Q: The target is a DUF2630 family protein from Actinomycetota.

Target sequence: MTTQEIHTEIERASERRTELYRLLSEGHNPETAAELSELNARLDELWNEHRALRARMRFGDPEAIVKRARLEERLERAA

Starting antibody Fv, with heavy (HC) and light (LC) chains each numbered sequentially: VH: QVQLQQSGAEVKKPGSSVKVSCKASGGTFRDTIISWVRQAPGQGLEWMGGIIIIFGTANYAQKFQGRVTITADESTSTAYMELSSLRSEDTAVYYCAQRPEFRTTLKYWGKGTLVTVSS VL: SYVLTQPPSASGTPGQRVAISCSGSNSNPGMRFLHWYQQLPGAAPKLLIYSNNVRASGVPDRFSGSNSGTSASLAISRLQSEDEADYYCAAGSALESITVFGGGTKVTVL

A: All structures and outcomes here are computed rather than measured, with changes in binding reflecting how a structure prediction model rates each variant's interface.

Q: Round 1 is LC F33T. Phe33, in CDR-L1, rests against target Ser37, Glu38 and Ala41. What happens?

A: It ranks far worse than the starting design, which remains the reference. The model cannot place the antibody reliably. Threonine is probably too short to cover the stretch of helix that the ring covers.

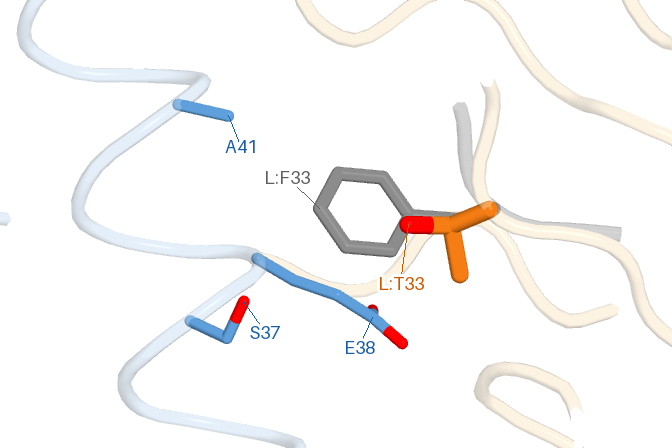
LC F33T beside target Ser37, Glu38 and Ala41, with the old side chain gray, the new one orange and target residues blue. Dashes in these pictures mark polar contacts in a single prediction; some don't hold up in repeat predictions, and the text doesn't count them.

Q: Round 2 is LC R32G/F33Y/V54I. Arg32 joins Phe33 against target Ala41, while Val54 in CDR-L2 grazes target Pro30 and Ala34. How does it fare?

A: Far lower than the reference, with no dependable binding geometry. Glycine may loosen the loop, or tyrosine's hydroxyl may not fit, but the edits cannot be judged separately.

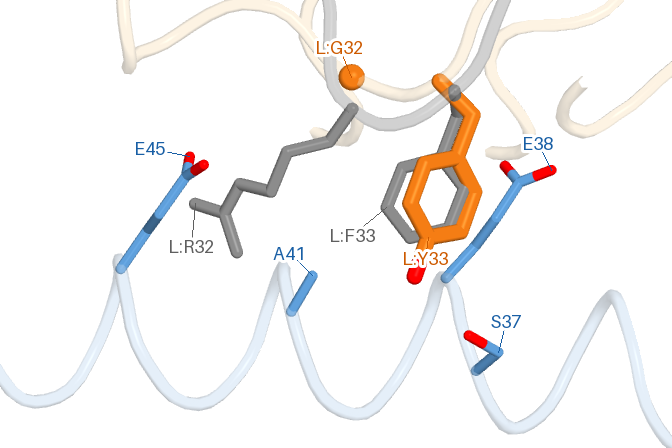
LC R32G/F33Y laid onto the earlier pose, near target Ser37, Glu38, Ala41 and Glu45.

Q: Round 3 is LC L95S. This CDR-L3 leucine lies against target Met1, Glu45 and Leu46. What is the result?

A: The variant underperforms badly in silico, and its placement becomes uncertain. A small polar serine likely cannot replace leucine's hydrophobic contact.

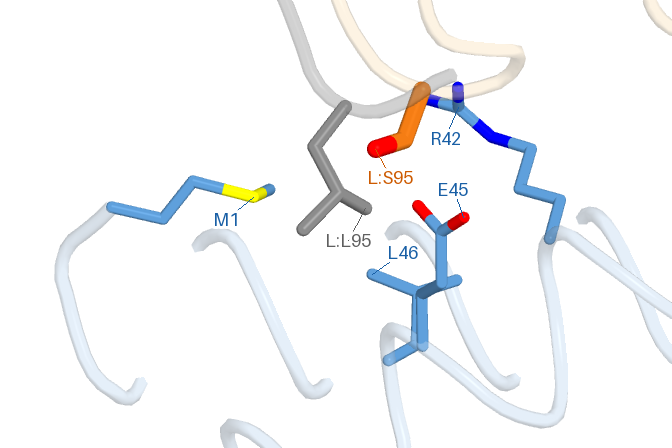
LC L95S laid onto the earlier pose, near target Met1, Arg42, Glu45 and Leu46.

Q: Round 4 is LC E96T, at a neighboring residue that makes no consistent contact with the target. What follows?

A: It ranks better and becomes the reference. Thr96 has no lasting partner either, so contacts do not explain the gain. Removing a negative charge near a glutamate-rich surface is one possibility.

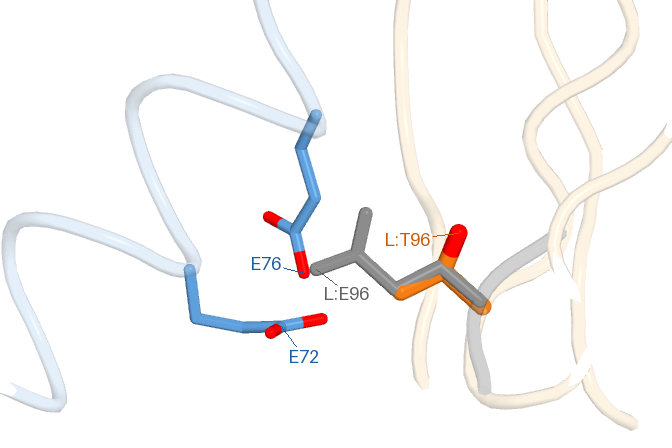
LC E96T near target Glu72 and Glu76, with the old binder laid onto the new pose.

Q: Round 5 combines HC F102L/T104N with LC L95F. In CDR-H3, Phe102 nestles among target Arg12, Ala13, Arg16 and Leu39, and Thr104 hydrogen-bonds to target Glu38. LC Leu95 meets target Met1, Glu45 and Leu46. Where does this land?

A: Far below the reference. HC Leu102 and LC Phe95 keep their predecessors' partners. The Leu102 backbone and HC Asn104 hydrogen-bond to target Arg42, HC Thr57 bonds to target Glu5, and LC Ser51 presses against target Glu38. These additions may not make up for losing the HC Phe102 ring or Thr104's bond, though neither loss is isolated.

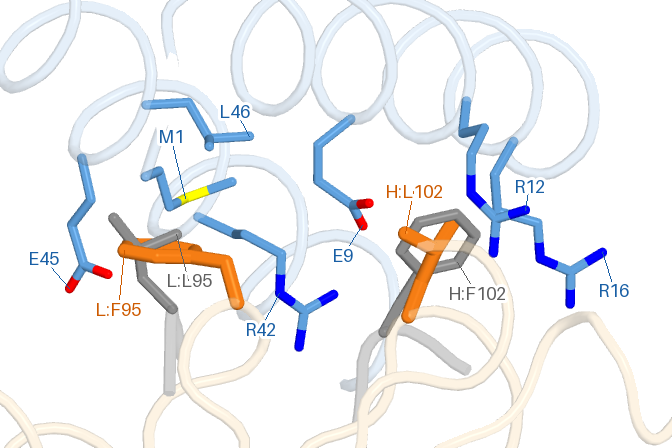
HC F102L and LC L95F with target Met1, Arg12, Arg16, Arg42, Glu45 and Leu46.

Q: Round 6 takes HC F102L/R103V with LC S51A. Next to Phe102's pocket, HC Arg103 forms a salt bridge with target Glu35, and LC Ser51 hydrogen-bonds to target Glu38. How does it compare?

A: It ranks much worse. HC Leu102 trades target Arg12 for Arg42, HC Val103 leans on target Glu38, and LC Ala51 makes only faint contact. HC Glu101 gains a salt bridge to target Arg42 but approaches the like charge of target Glu9. The lost ring, lost Glu35 pairing and repulsion could all contribute.

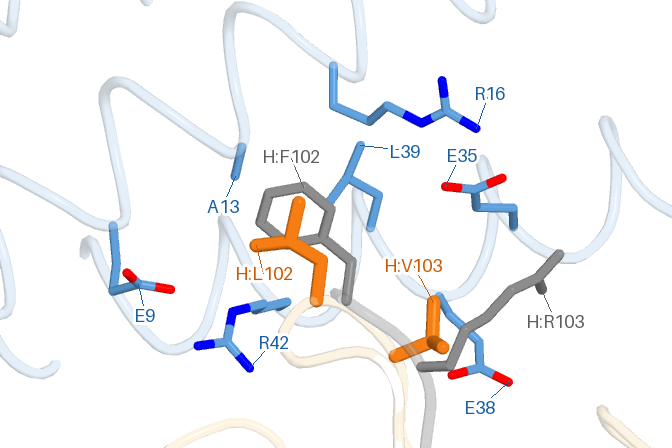
HC F102L/R103V among target Glu9, Ala13, Arg16, Glu35, Glu38, Leu39 and Arg42.

Q: Round 7 is HC F102N with LC F33L/I98L. It changes the phenylalanines facing target Arg12 and Glu38, plus an isoleucine touching target Ala79. What comes of it?

A: A far lower rank, and no trustworthy arrangement of the complex. Asparagine seems a poor match for a pocket lined by alanine, leucine and arginine stems, but the LC edits may share the blame.

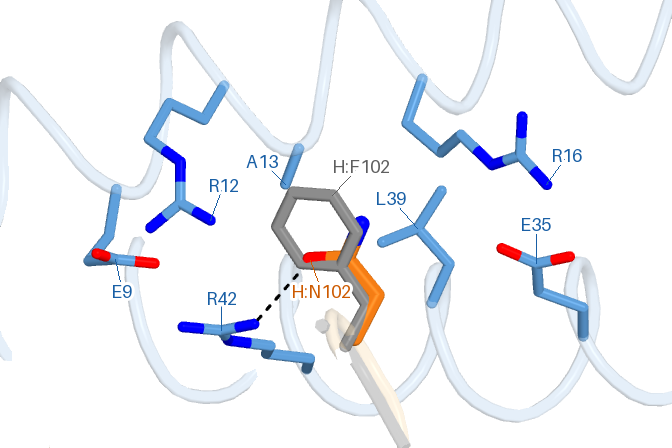
HC F102N among target Glu9, Arg12, Ala13, Arg16, Glu35, Leu39 and Arg42.

Q: Round 8 is HC I54V, at a CDR-H2 residue touching target Arg12. Does the ranking move?

A: It stays about level, so the reference is kept. Val54 has no persistent contact, and target Met1 passes from LC Leu95 to HC Phe55. Isoleucine's contact appears dispensable.

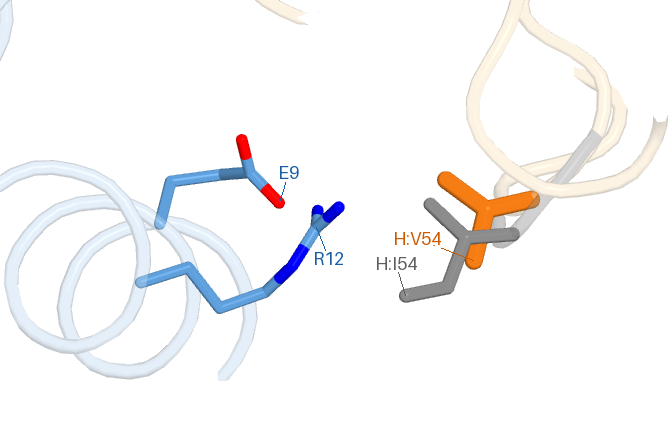
HC I54V near target Glu9 and Arg12.

Q: Round 9 joins HC F102Y to LC R32H/L95Y. HC Phe102 occupies the pocket by target Ala13, LC Arg32 now only skims target Ala41, and LC Leu95 sits by target Leu46. What is predicted?

A: It underperforms heavily in silico, without a settled docking position. The tyrosines might crowd their sites or bury unpaired hydroxyls, though no single cause can be picked out.

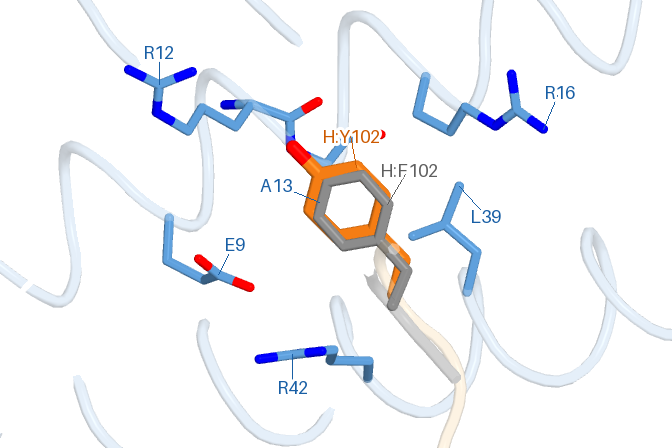
HC F102Y among target Glu9, Arg12, Ala13, Arg16, Leu39 and Arg42.

Q: Round 10 is HC N59R. Asn59, in CDR-H2, just brushes target Glu76. What does arginine do?

A: The rank is essentially unchanged, and the edit is dropped. Arg59 forms no stable pairing, and LC Leu95 loses target Met1. An opposite charge nearby evidently does not guarantee a salt bridge.

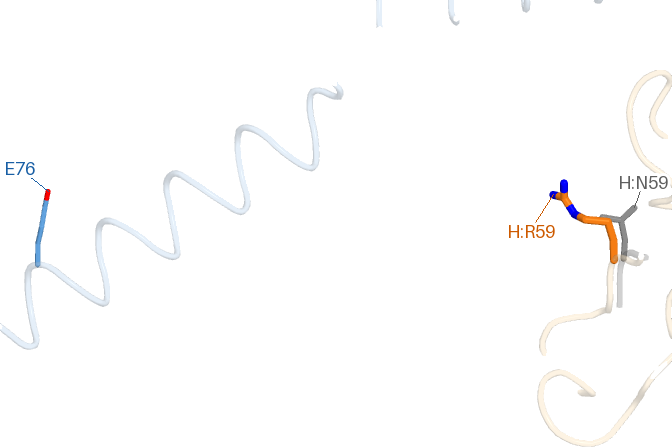
HC N59R near target Glu76.

Q: Round 11 is HC T57S, in the same loop, where threonine lightly touches target Glu5. And the outcome?

A: It ties roughly with the reference, which stays. Serine gives up that faint contact, suggesting that the methyl group contributes little.

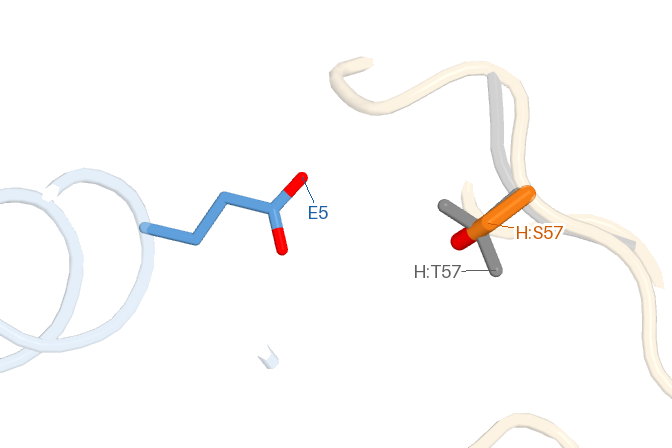
HC T57S near target Glu5.

Q: Round 12 is HC R103S/T104N with LC F33N. The old residues respectively pair with target Glu35, hydrogen-bond to target Glu38, and cover target Ser37, Glu38 and Ala41. How does it rank?

A: Far worse, and the model finds no convincing complex. All these edits face the same target helix, so together they probably remove too much of the hold on it.

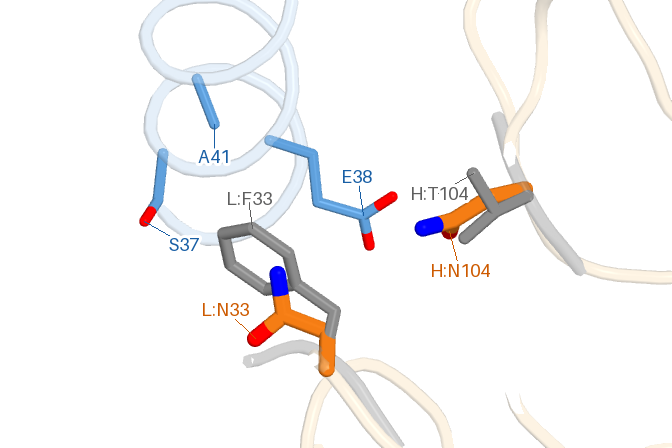
LC F33N and HC T104N laid onto the earlier pose, near target Ser37, Glu38 and Ala41.

Q: Round 13 is LC S51R, at the CDR-L2 serine that hydrogen-bonds to target Glu38. What happens there?

A: The design ranks much lower, and its orientation is unresolved. Although the charge complements glutamate, arginine is probably too long for the space.

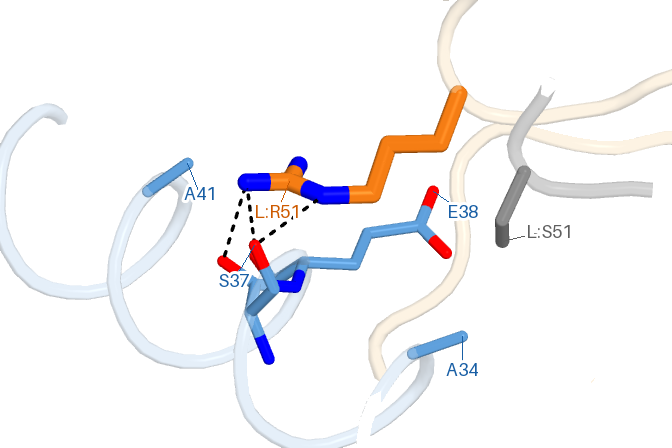
LC S51R near target Ala34, Ser37, Glu38 and Ala41.

Q: Round 14 returns to LC L95S, now alongside LC Thr96. Leu95 still contacts target Met1, Glu45 and Leu46. How does it go?

A: It ranks worse, though less drastically than before. Ser95 only grazes those residues and target Glu49, while HC Phe55 picks up Met1. The complex holds together in the model, but serine likely leaves the patch underfilled.

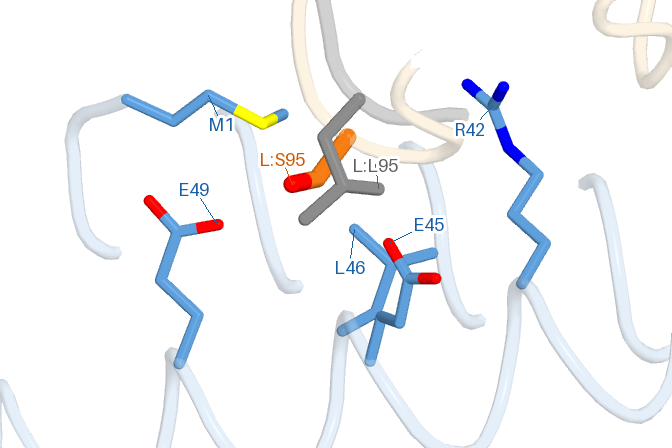
LC L95S near target Met1, Arg42, Glu45, Leu46 and Glu49.

Q: Round 15 is LC A94L. Ala94, in CDR-L3, touches target Arg42 and hydrogen-bonds to it through the backbone. What is the verdict?

A: It outperforms the reference in silico and replaces it. Leu94 keeps those interactions and also reaches target Ala41 and Glu45, while HC Thr104 adds a backbone hydrogen bond to target Glu38. The larger side chain probably fills spare room along the helix.

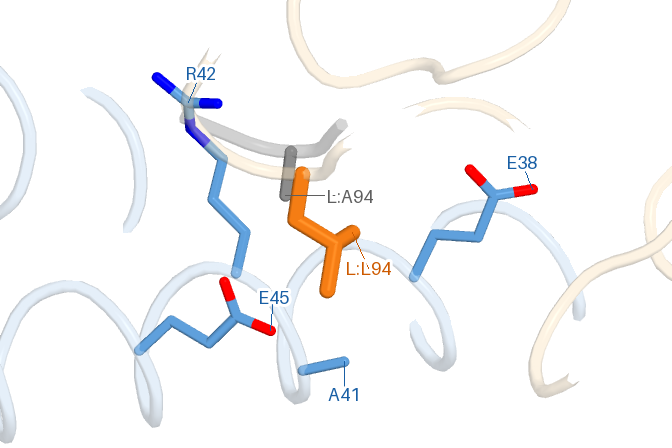
LC A94L with target Glu38, Ala41, Arg42 and Glu45.

Q: Round 16 puts LC L95S beside LC Leu94. Here Leu95 lies against target Arg42, Glu45 and Leu46. What results?

A: A lower rank, so Leu95 stays. Serine scarcely reaches target Arg42 and Glu45, and LC Leu94 loses its packing against Arg42, although LC Val54 gains target Pro30. The neighboring leucine apparently cannot stand in for this one.

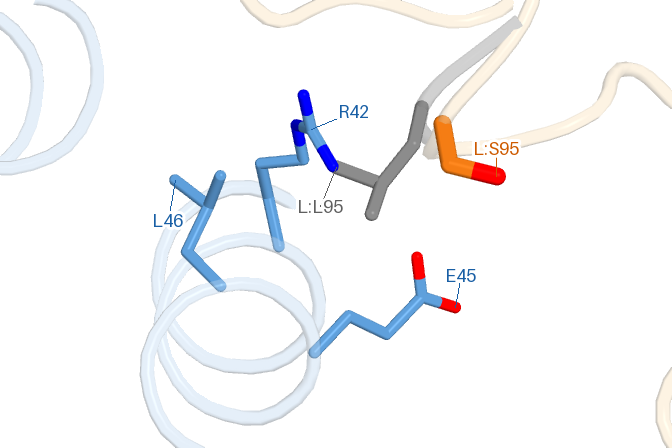
LC L95S near target Arg42, Glu45 and Leu46.

Q: Round 17 is LC S51A alone, at the serine hydrogen-bonded to target Glu38. How does it compare?

A: It ranks about even and is not carried forward. Ala51 sits loosely by target Ala34 and Glu38. Taken with the arginine result, this suggests that small size matters more than the hydrogen bond, and that S51A was not the main problem in round 6.

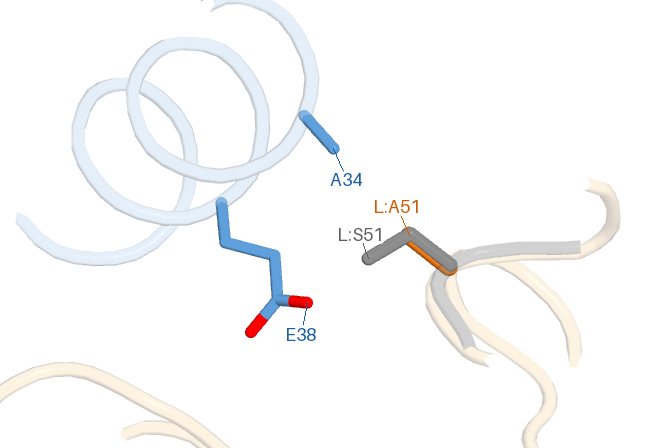
LC S51A near target Ala34 and Glu38.

Q: Round 18 combines HC I54L/F55Y with LC F33H. HC Ile54 now grazes target Glu9 and Arg12, HC Phe55 rests on target Met1, Glu5 and Glu9, and LC Phe33 covers target Ser37, Glu38 and Ala41. Where does it stand?

A: It ranks higher and becomes the reference. HC Leu54 remains peripheral. HC Tyr55 gives up Met1, keeps Glu5 and Glu9, and hydrogen-bonds to Glu9. LC His33 gives up Ala41, keeps Ser37 and Glu38, and hydrogen-bonds to Ser37. Both retain a flat ring while adding a polar interaction, which may suit these polar patches, but no edit can be credited individually.

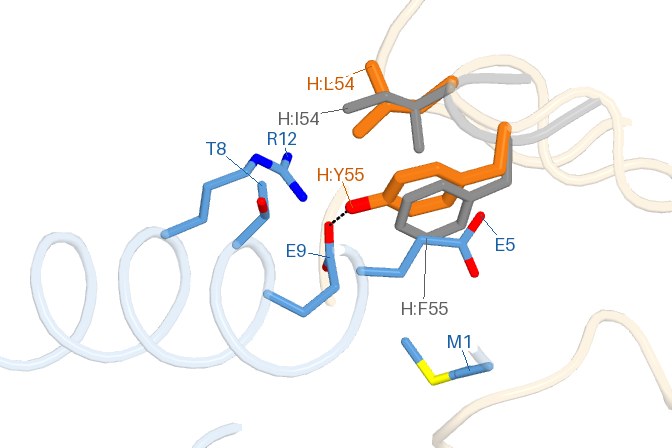
HC I54L/F55Y with target Met1, Glu5, Thr8, Glu9 and Arg12.

Q: Which design is best overall?

A: That last one, which ranks far better than the start and has a confidently predicted interface. It carries HC I54L/F55Y and LC F33H/A94L/E96T.

Final sequence: VH: QVQLQQSGAEVKKPGSSVKVSCKASGGTFRDTIISWVRQAPGQGLEWMGGIIILYGTANYAQKFQGRVTITADESTSTAYMELSSLRSEDTAVYYCAQRPEFRTTLKYWGKGTLVTVSS VL: SYVLTQPPSASGTPGQRVAISCSGSNSNPGMRHLHWYQQLPGAAPKLLIYSNNVRASGVPDRFSGSNSGTSASLAISRLQSEDEADYYCAAGSLLTSITVFGGGTKVTVL

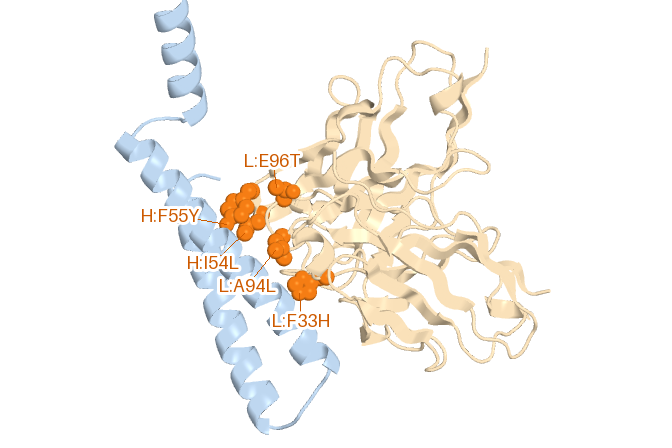
The whole final complex, with the target pale blue, the binder pale orange and side chains that differ from the start as orange spheres.

Q: What does this target want from a binder?

A: The predictions favor close coverage of the helical faces around target Arg12 and Glu38 to Leu46. HC Phe102 fills the pocket between them. Every variant replacing it ranks far lower, though always with other edits present. Around it, HC Asp31 and Glu101 pair with target Arg12, HC Thr104 hydrogen-bonds to target Glu38, and HC Arg103 touches target Glu35 while forming a salt bridge to Glu38.

They also favor leucines at LC 94 and 95, covering target Ala41, Arg42, Glu45 and Leu46, and threonine over glutamate at LC 96. Rings able to hydrogen-bond appear to suit HC 55 and LC 33, with tyrosine and histidine respectively supported as part of a combination. The conservative edits at HC 54 and 57, and arginine at HC 59, matter little when made alone.

The changes to avoid, by these predictions, are threonine in place of the ring at LC 33, serine at LC 95, and a long side chain such as arginine at LC 51, where serine or alanine fits.